The target was a Clp ATPase C-terminal domain-containing protein.

Target sequence: MTLKLERIRQRFLHNHRAGLTFSPAVVEAIAARSTDSDSGARSIDHILAGTLMPELAAYVLDRMAANDPVEHLDVDLGTGGNFIYRSPSADESALAV

Starting binder sequence: MNEQEKREALAEFIRQVSERVARLVKQAGKEIPSEEKYLKKARQIIDAGISLVDLYIDFLENN

Predicted complex (target, then binder):
């Protein structure tokens, strides 16, 4: 599972010239959601292909449209079990308290 | 994922990215009065979308 996320990270760096980090909570949540015994690996692929990648793409597009392109994207887990996408900017650096 | 699932996933991802690109370009048209600056922004959004589809294809090729 972490190998699949590492490949996404490497390709994101090469294609978008931006860093990508998945929190341990995200890794654990994906693993927990793939507990279907029929095909754990297929469940992981469906989560990545159907949820994570589309949400990551939407975030990157929104940032580009707002003239604030992503330089490093952090993926974390929200209190509702959803993925949260954060990217530091000048404003976020000033608000880090 | 099998070949059919990958093809369906790719088509759906492209649909979602294309829909968002179109929405963002439409919003840019409301906000940017200069034709030159609007087309430059539209190109930037489209290029980002193409790059994201390429990333998705690479993911499918390796999974």
């Amino acid at each position: 599972m972490t190998l699949k996320l590492e490949r996404i990270r490497q390709r994101f760096l090469h294609n978008h010239r931006a860093g990508l980090t998945f929190s341990p909570a995200v890794v654990e949540a994906i693993a927990a959601r793939s507990t279907d015994s029929d095909s754990g690996a297929r469940s992981i692929d469906h989560i990545l292909a159907g949820t994570l990648m589309p949400e990551l793409a939407a975030y990157v597009l929104d940032r580009m449209a707002a003239n604030d392109p992503v330089e490093h994207l952090d993926v974390d887990l929200g209190t509702g079990g959803n993925f949260i996408y954060r990217s530091p900017s000048a404003d976020e650096s000033a608000l880090a308290v | 994922m099998n070949e059919q699932e990958k093809r369906e996933a790719l088509a759906e991802f492209i649909r979602q990215v294309s829909e968002r690109v179109a929405r963002l370009v439409k919003q840019a048209g409301k906000e940017i009065p200069s034709e030159e600056k609007y087309l430059k922004k539209a190109r930037q959004i489209i290029d980002a979308g193409i790059s994201l589809v390429d990333l998705y294809i690479d993911f499918l090729e390796n999974n």

All structures and binding effects here were computed rather than measured, and could be wrong.

The first step was L55->Y, and with it in place the binder was predicted to underperform the starting design, which remained the incumbent. In the binder's second helix, L55 lay against target R11, F12 and M53. Tyrosine kept those contacts and added a hydrogen bond to the backbone of target I8, but binder S51 lost its bond to target H16. The larger ring may have disturbed the neighboring fit.

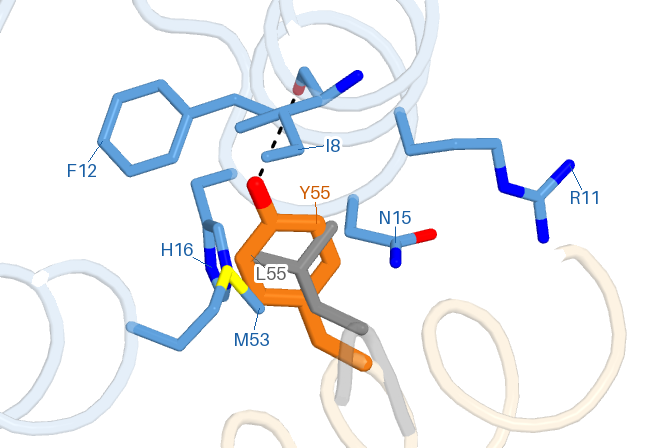
Binder L55->Y near target I8, R11, F12 and M53, with the old side chain gray, the new one orange and target residues blue. The close-ups each come from a single predicted structure, whose polar contacts are dashed; only those that persist from model to model count as bonds in the text.

With E5->P, the binder was expected to bind less tightly, and the edit was dropped. E5, in the first helix, had formed a salt bridge with target R42, whereas proline made no lasting contact. Proline also lacks the amide hydrogen a helix uses, so the cost could have come from the backbone as well as the lost charge.

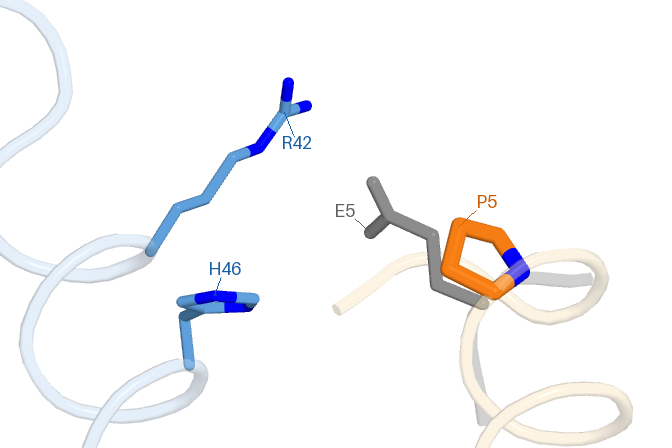
Binder E5->P with target R42 and H46.

After K41->L and Q44->N, the binder was predicted to bind tighter, and this design became the incumbent. Both positions lay in the second helix. K41 had hydrogen-bonded to target N67 and the backbone of target M64 while resting against A65; leucine retained only the A65 contact. Q44 had just grazed target M64 and N67, whereas the shorter asparagine settled against M64. Close packing may have suited this largely nonpolar patch better than exposed hydrogen bonds, though the step could not separate the edits.

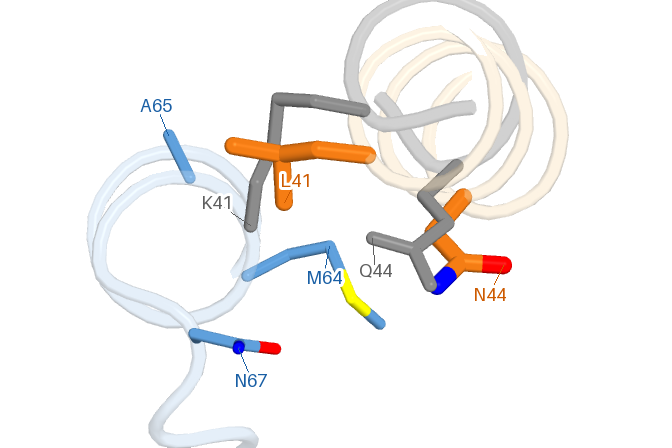
Binder K41->L and Q44->N with target M64, A65 and N67.

Introducing S51->G raised the binder's predicted affinity, and the edit was carried forward. Serine, in the second helix, had hydrogen-bonded to target H16 and the backbone of target N15. Glycine gave up H16 and bonded to N15 through its own backbone, while binder L55 gained a contact with target I8. Glycine usually destabilizes a helix, but here removing the side chain may have let the helix sit closer to the target.

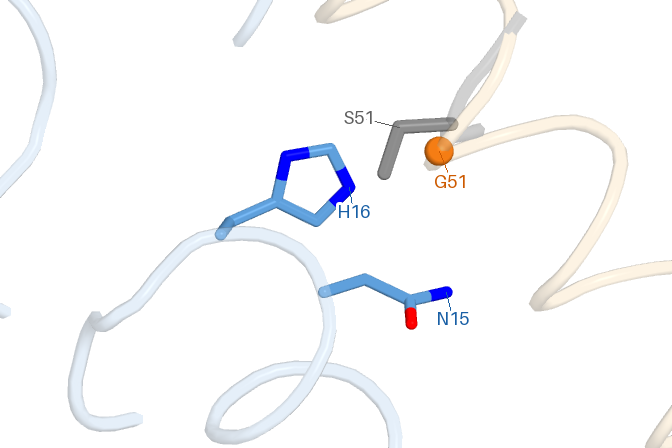
Binder S51->G with target N15 and H16.

Grafting I14->V and N44->Q onto the incumbent left its modelled grip about the same, and neither was kept. Position 14, in the first helix, had no steady contact with the target as either residue. The restored glutamine met target M64 as asparagine had, and a salt bridge between binder E5 and target R42 reappeared without evident benefit. This suggested that the earlier gain owed more to L41 than to N44.

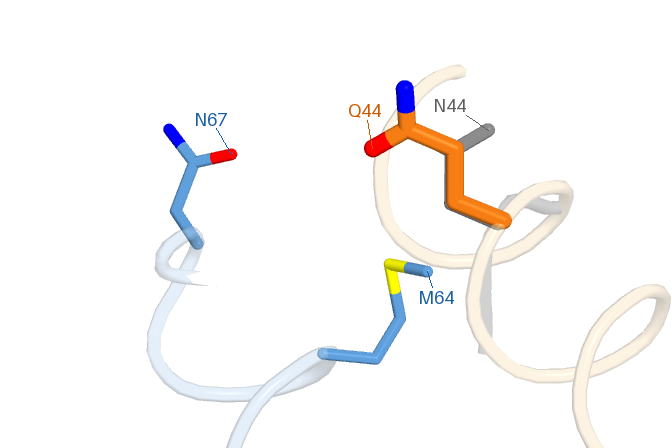
Binder N44->Q with target M64 and N67.

With F13->W in place, the binder appeared in the prediction to fall far short of the incumbent. F13, in the first helix, had rested on target P54 and A57. Tryptophan extended that contact to target M53, but binder M1 came away from target D45, H46 and A49. The bulkier ring perhaps displaced the binder's N-terminal end, and phenylalanine stayed.

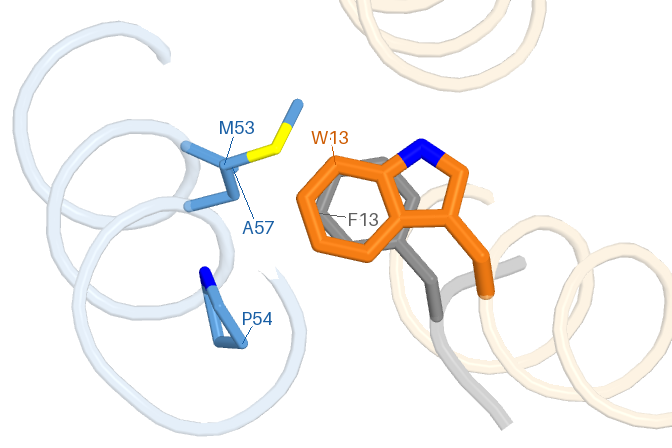
Binder F13->W with target M53, P54 and A57.

With Q27->R and N44->Q, the binder was expected to bind about as tightly, so the incumbent stood. Neither glutamine nor arginine at position 27, in the first helix, engaged the target, leaving the added charge without a partner there. Position 44 again touched target M64 with either amide.

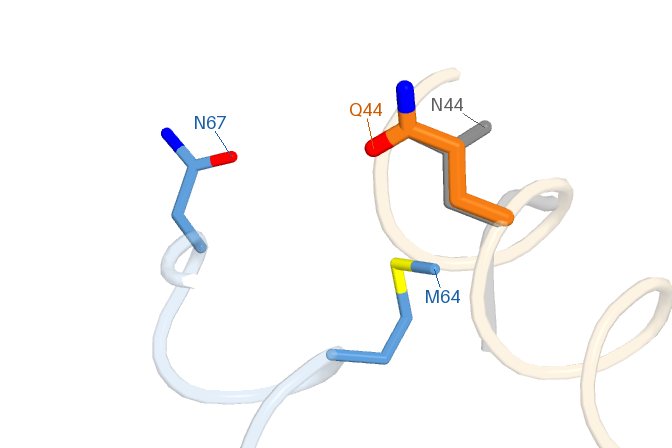
Binder N44->Q with target M64 and N67.

After G51->P and L52->F, the binder was predicted to bind more loosely, and both were discarded. Proline kept the backbone bond to target N15 and pressed against N15 and H16. L52 had occupied a mostly hydrophobic site formed by target H16, A57, V60 and L61; phenylalanine reached F12 and L56 but left L61. Binder L55 traded target I8 for F12, and binder M1 lost target A49. Either a proline within the helix or crowding by the ring could have been responsible.

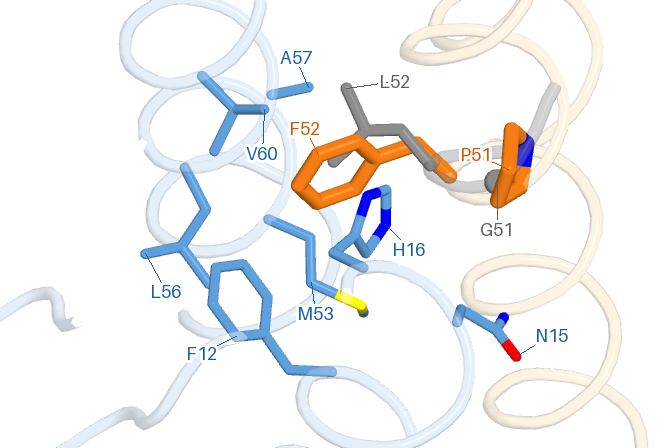
Binder G51->P and L52->F with target F12, N15, H16, L56, A57 and V60.

Introducing N44->Q and V53->I kept the predicted affinity roughly where it was, and the pair was not adopted. The contact from position 44 to target M64 persisted. Position 53, although next to L52 in the second helix, made no steady contact with the target, so its extra methylene had little to act on.

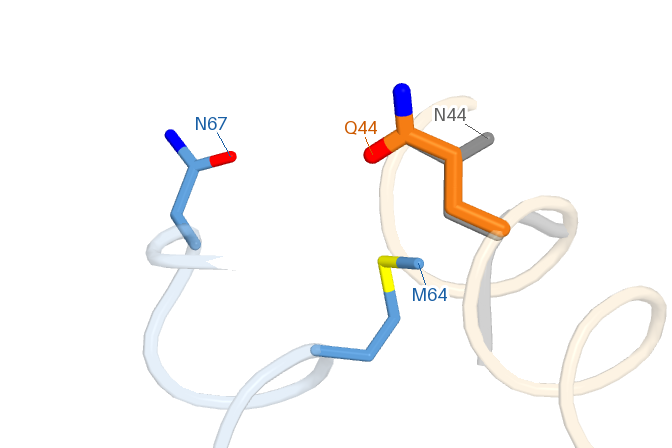
Binder N44->Q with target M64 and N67.

Grafting L52->A and V53->I onto the incumbent left its computed grip essentially unchanged, and the incumbent was retained. Alanine touched only target A57, giving up H16, V60 and L61, while I53 stayed out of the interface. Binder A48 also lost target M64, and binder L55 shifted from target I8 to F12. The contacts did not explain why so much lost packing cost so little, but filling the site around position 52 seemed optional.

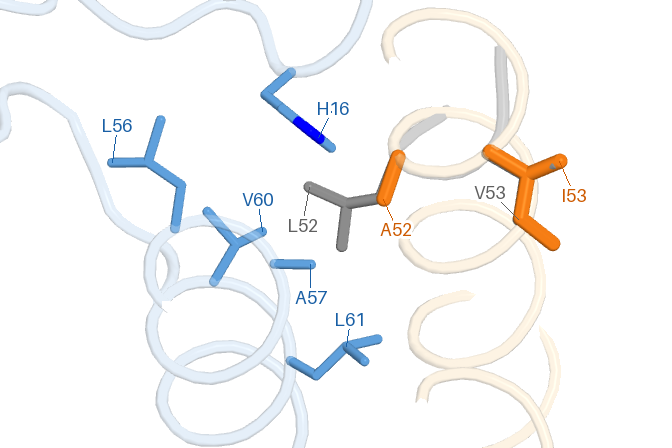
Binder L52->A and V53->I with target H16, L56, A57, V60 and L61.

With D54->H in place, the modelled binder underperformed the incumbent, so aspartate stayed. From the second helix, D54 had made a salt bridge with target R11 and a hydrogen bond with N15. Histidine only brushed N15. Binder D58 also lost its salt bridge to target R7, and binder F59 and L55 lost target D45 and I8, respectively. A mostly neutral ring was probably a poor substitute for a carboxylate facing this arginine-rich stretch.

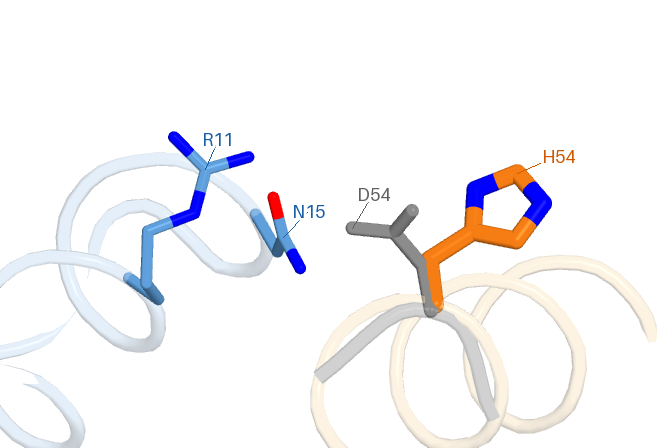
Binder D54->H with target R11 and N15.

With L41->K and L55->A, the binder was expected to bind far less tightly, and neither edit survived. Lysine replaced leucine's packing against target A65 and N67 with hydrogen bonds to N67 and the A65 backbone, and binder I45 lost target M64. Alanine at 55 kept target R11 but no longer reached I8 or M53. The pair thinned the hydrophobic contact in separate places, a plausible cause of the drop, although each edit's share was unknown.

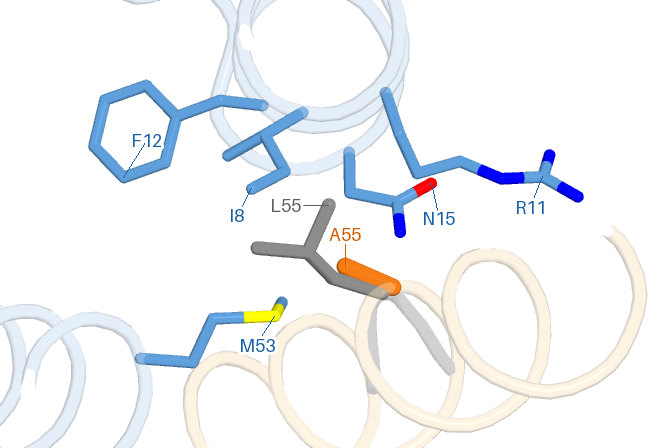
Binder L55->A with target I8, R11, F12, N15 and M53.

After L52->N, the binder was computed to bind much more loosely, and the edit was rejected. Asparagine hydrogen-bonded to target H16 and the backbone of A57 but abandoned V60 and L61. Nearby, binder D54 lost its links to target R11 and N15. Since alanine had been tolerated, lost bulk alone was an unlikely explanation. More probably, the amide was costly to bury among hydrophobic residues, and its new bonds pulled the helix away from better ones.

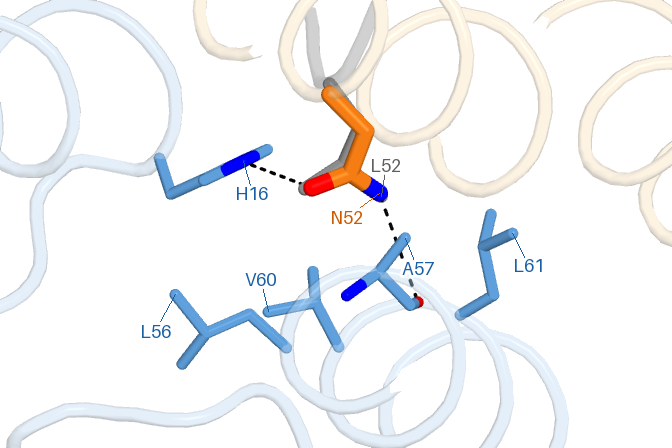
Binder L52->N with target H16, L56, A57, V60 and L61.

Introducing L24->N and A48->V left the predicted affinity much as before, so the incumbent held. In the first helix, L24 had lain against target L61 and A65; asparagine kept A65, lost L61 and hydrogen-bonded to D62. In the second helix, valine at 48 added target L61 to alanine's contact with M64, and binder L41 also reached M64. The valine may have made up for the missing leucine, or both edits may have mattered little.

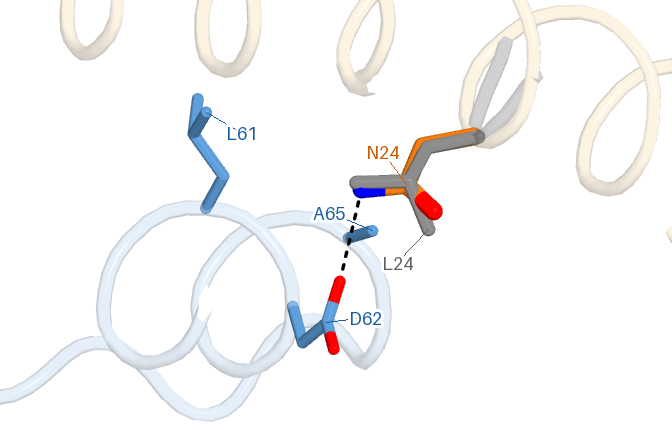
Binder L24->N with target L61, D62 and A65.

Grafting G51->F and D58->W onto the incumbent greatly loosened its modelled grip, and both were set aside. Phenylalanine leaned on target N15 and H16 but lacked glycine's backbone bond to N15. Farther along the second helix, tryptophan lay across target R7, I8 and R11, forfeiting aspartate's salt bridges to R7 and R11. Binder L52, D54 and L55 lost target H16, N15 and I8, respectively. Bulk at a close approach and the loss of a paired charge could each have contributed.

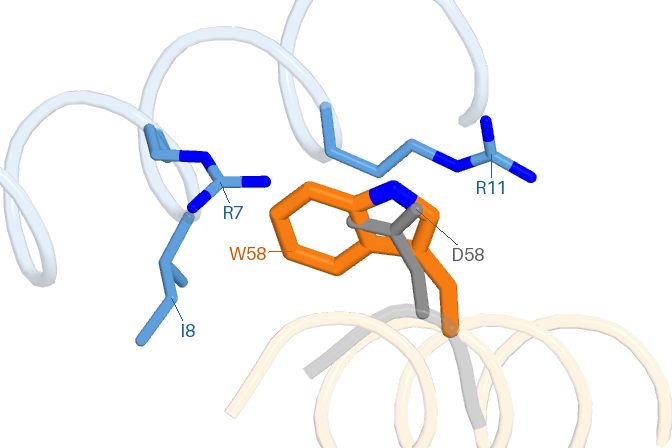
Binder D58->W with target R7, I8 and R11.

With P33->K and R43->S in place, the binder was predicted to roughly match the incumbent, which was kept. Position 33 lay in the loop between the helices and position 43 in the second helix. Neither contacted the target steadily before or after, consistent with the lack of effect.

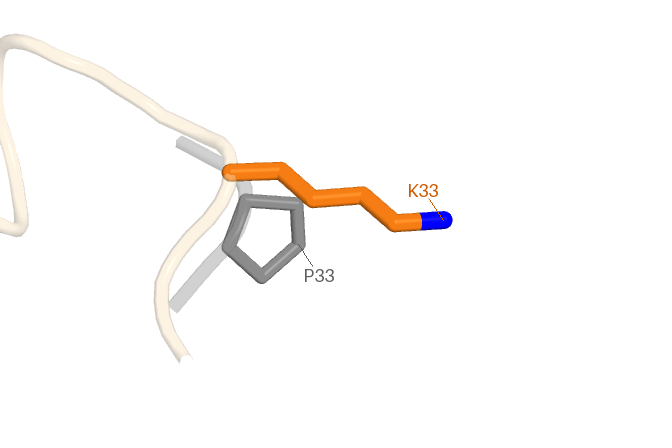
Binder P33->K, with no target residue close enough to be drawn.

With E5->D and L41->I, the binder was expected to bind about as tightly, and the edits were not taken up. Either acid at position 5 only skimmed target H46. Isoleucine at 41 stayed against target N67 but lost A65, suggesting that this position tolerated differently shaped aliphatic side chains.

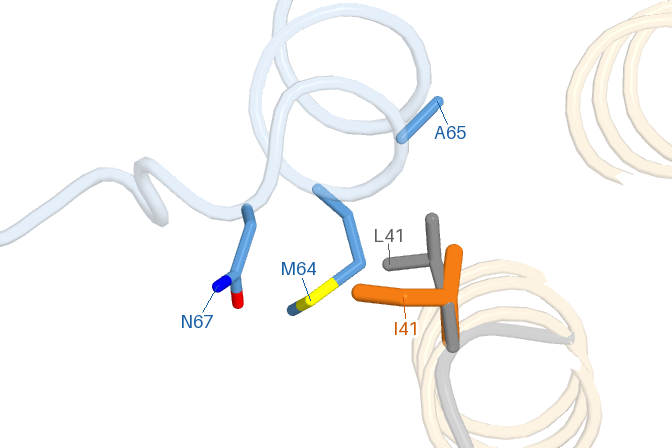
Binder L41->I with target M64, A65 and N67.

After F13->E and I45->Y, the binder was predicted to bind far more loosely, and the incumbent was unchanged. Glutamate kept target P54 but lost A57, placing a charge against a nonpolar surface. Tyrosine, in the second helix, touched target M64 and A65 as isoleucine had, yet binder L41 lost target A65 and binder N44 lost M64. Poorly matched charge at 13 and crowding at 45 were both possible causes.

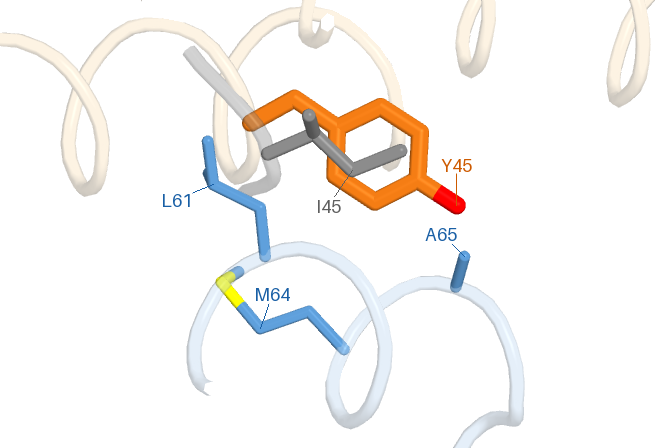
Binder I45->Y with target L61, M64 and A65.

Introducing L52->W sharply lowered the predicted affinity, and leucine remained. Like phenylalanine, tryptophan reached target F12 and L56 and left L61, and it also hydrogen-bonded to H16. Meanwhile binder I45, D54 and F59 lost target M64, N15 and D45, respectively. Losses spread along the second helix suggested that the ring was too large to fit without shifting it.

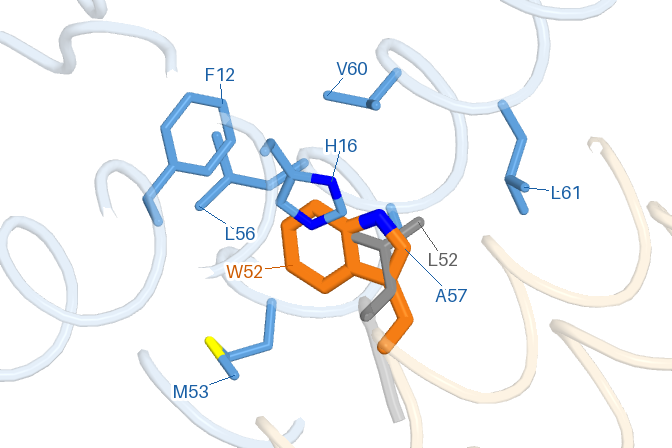
Binder L52->W with target F12, H16, L56, A57, V60 and L61.

The best design carried K41->L, Q44->N and S51->G. It was predicted to bind far better than the start, and its interface was modelled with confidence.

Final binder sequence: MNEQEKREALAEFIRQVSERVARLVKQAGKEIPSEEKYLKLARNIIDAGIGLVDLYIDFLENN

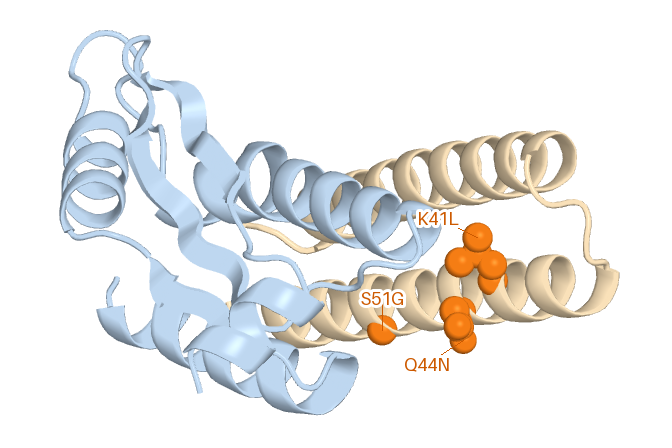
The final complex, with the target pale blue, the binder pale orange and the side chains that differ from the start as orange spheres.

Overall, the predictions favored a closely seated second helix with a hydrophobic face and an acidic edge. On the binder, they favored glycine at 51 beside target N15, leucine at 55 against target I8, R11 and M53, and phenylalanine at 13 over target P54 and A57. Position 52 suited a small or medium aliphatic side chain, as leucine or alanine, and position 41 suited leucine or isoleucine near target N67, with either amide at 44. Aspartates at binder 54 and 58 complemented target R11 and R7, though only 54 was tested alone. Binder R20, V21, Y56 and F59 also carried the interface but were never varied.

The predictions argued against larger aromatics at binder 13, 52 and 55, asparagine at 52, histidine at 54 and proline at 5. Bulk at 45, 51 or 58, proline at 51, charge at 13 and alanine at 55 were also suspect, but appeared only in paired edits. New hydrogen bonds or a wider footprint at one residue were poor guides to predicted affinity when neighboring contacts were lost in exchange.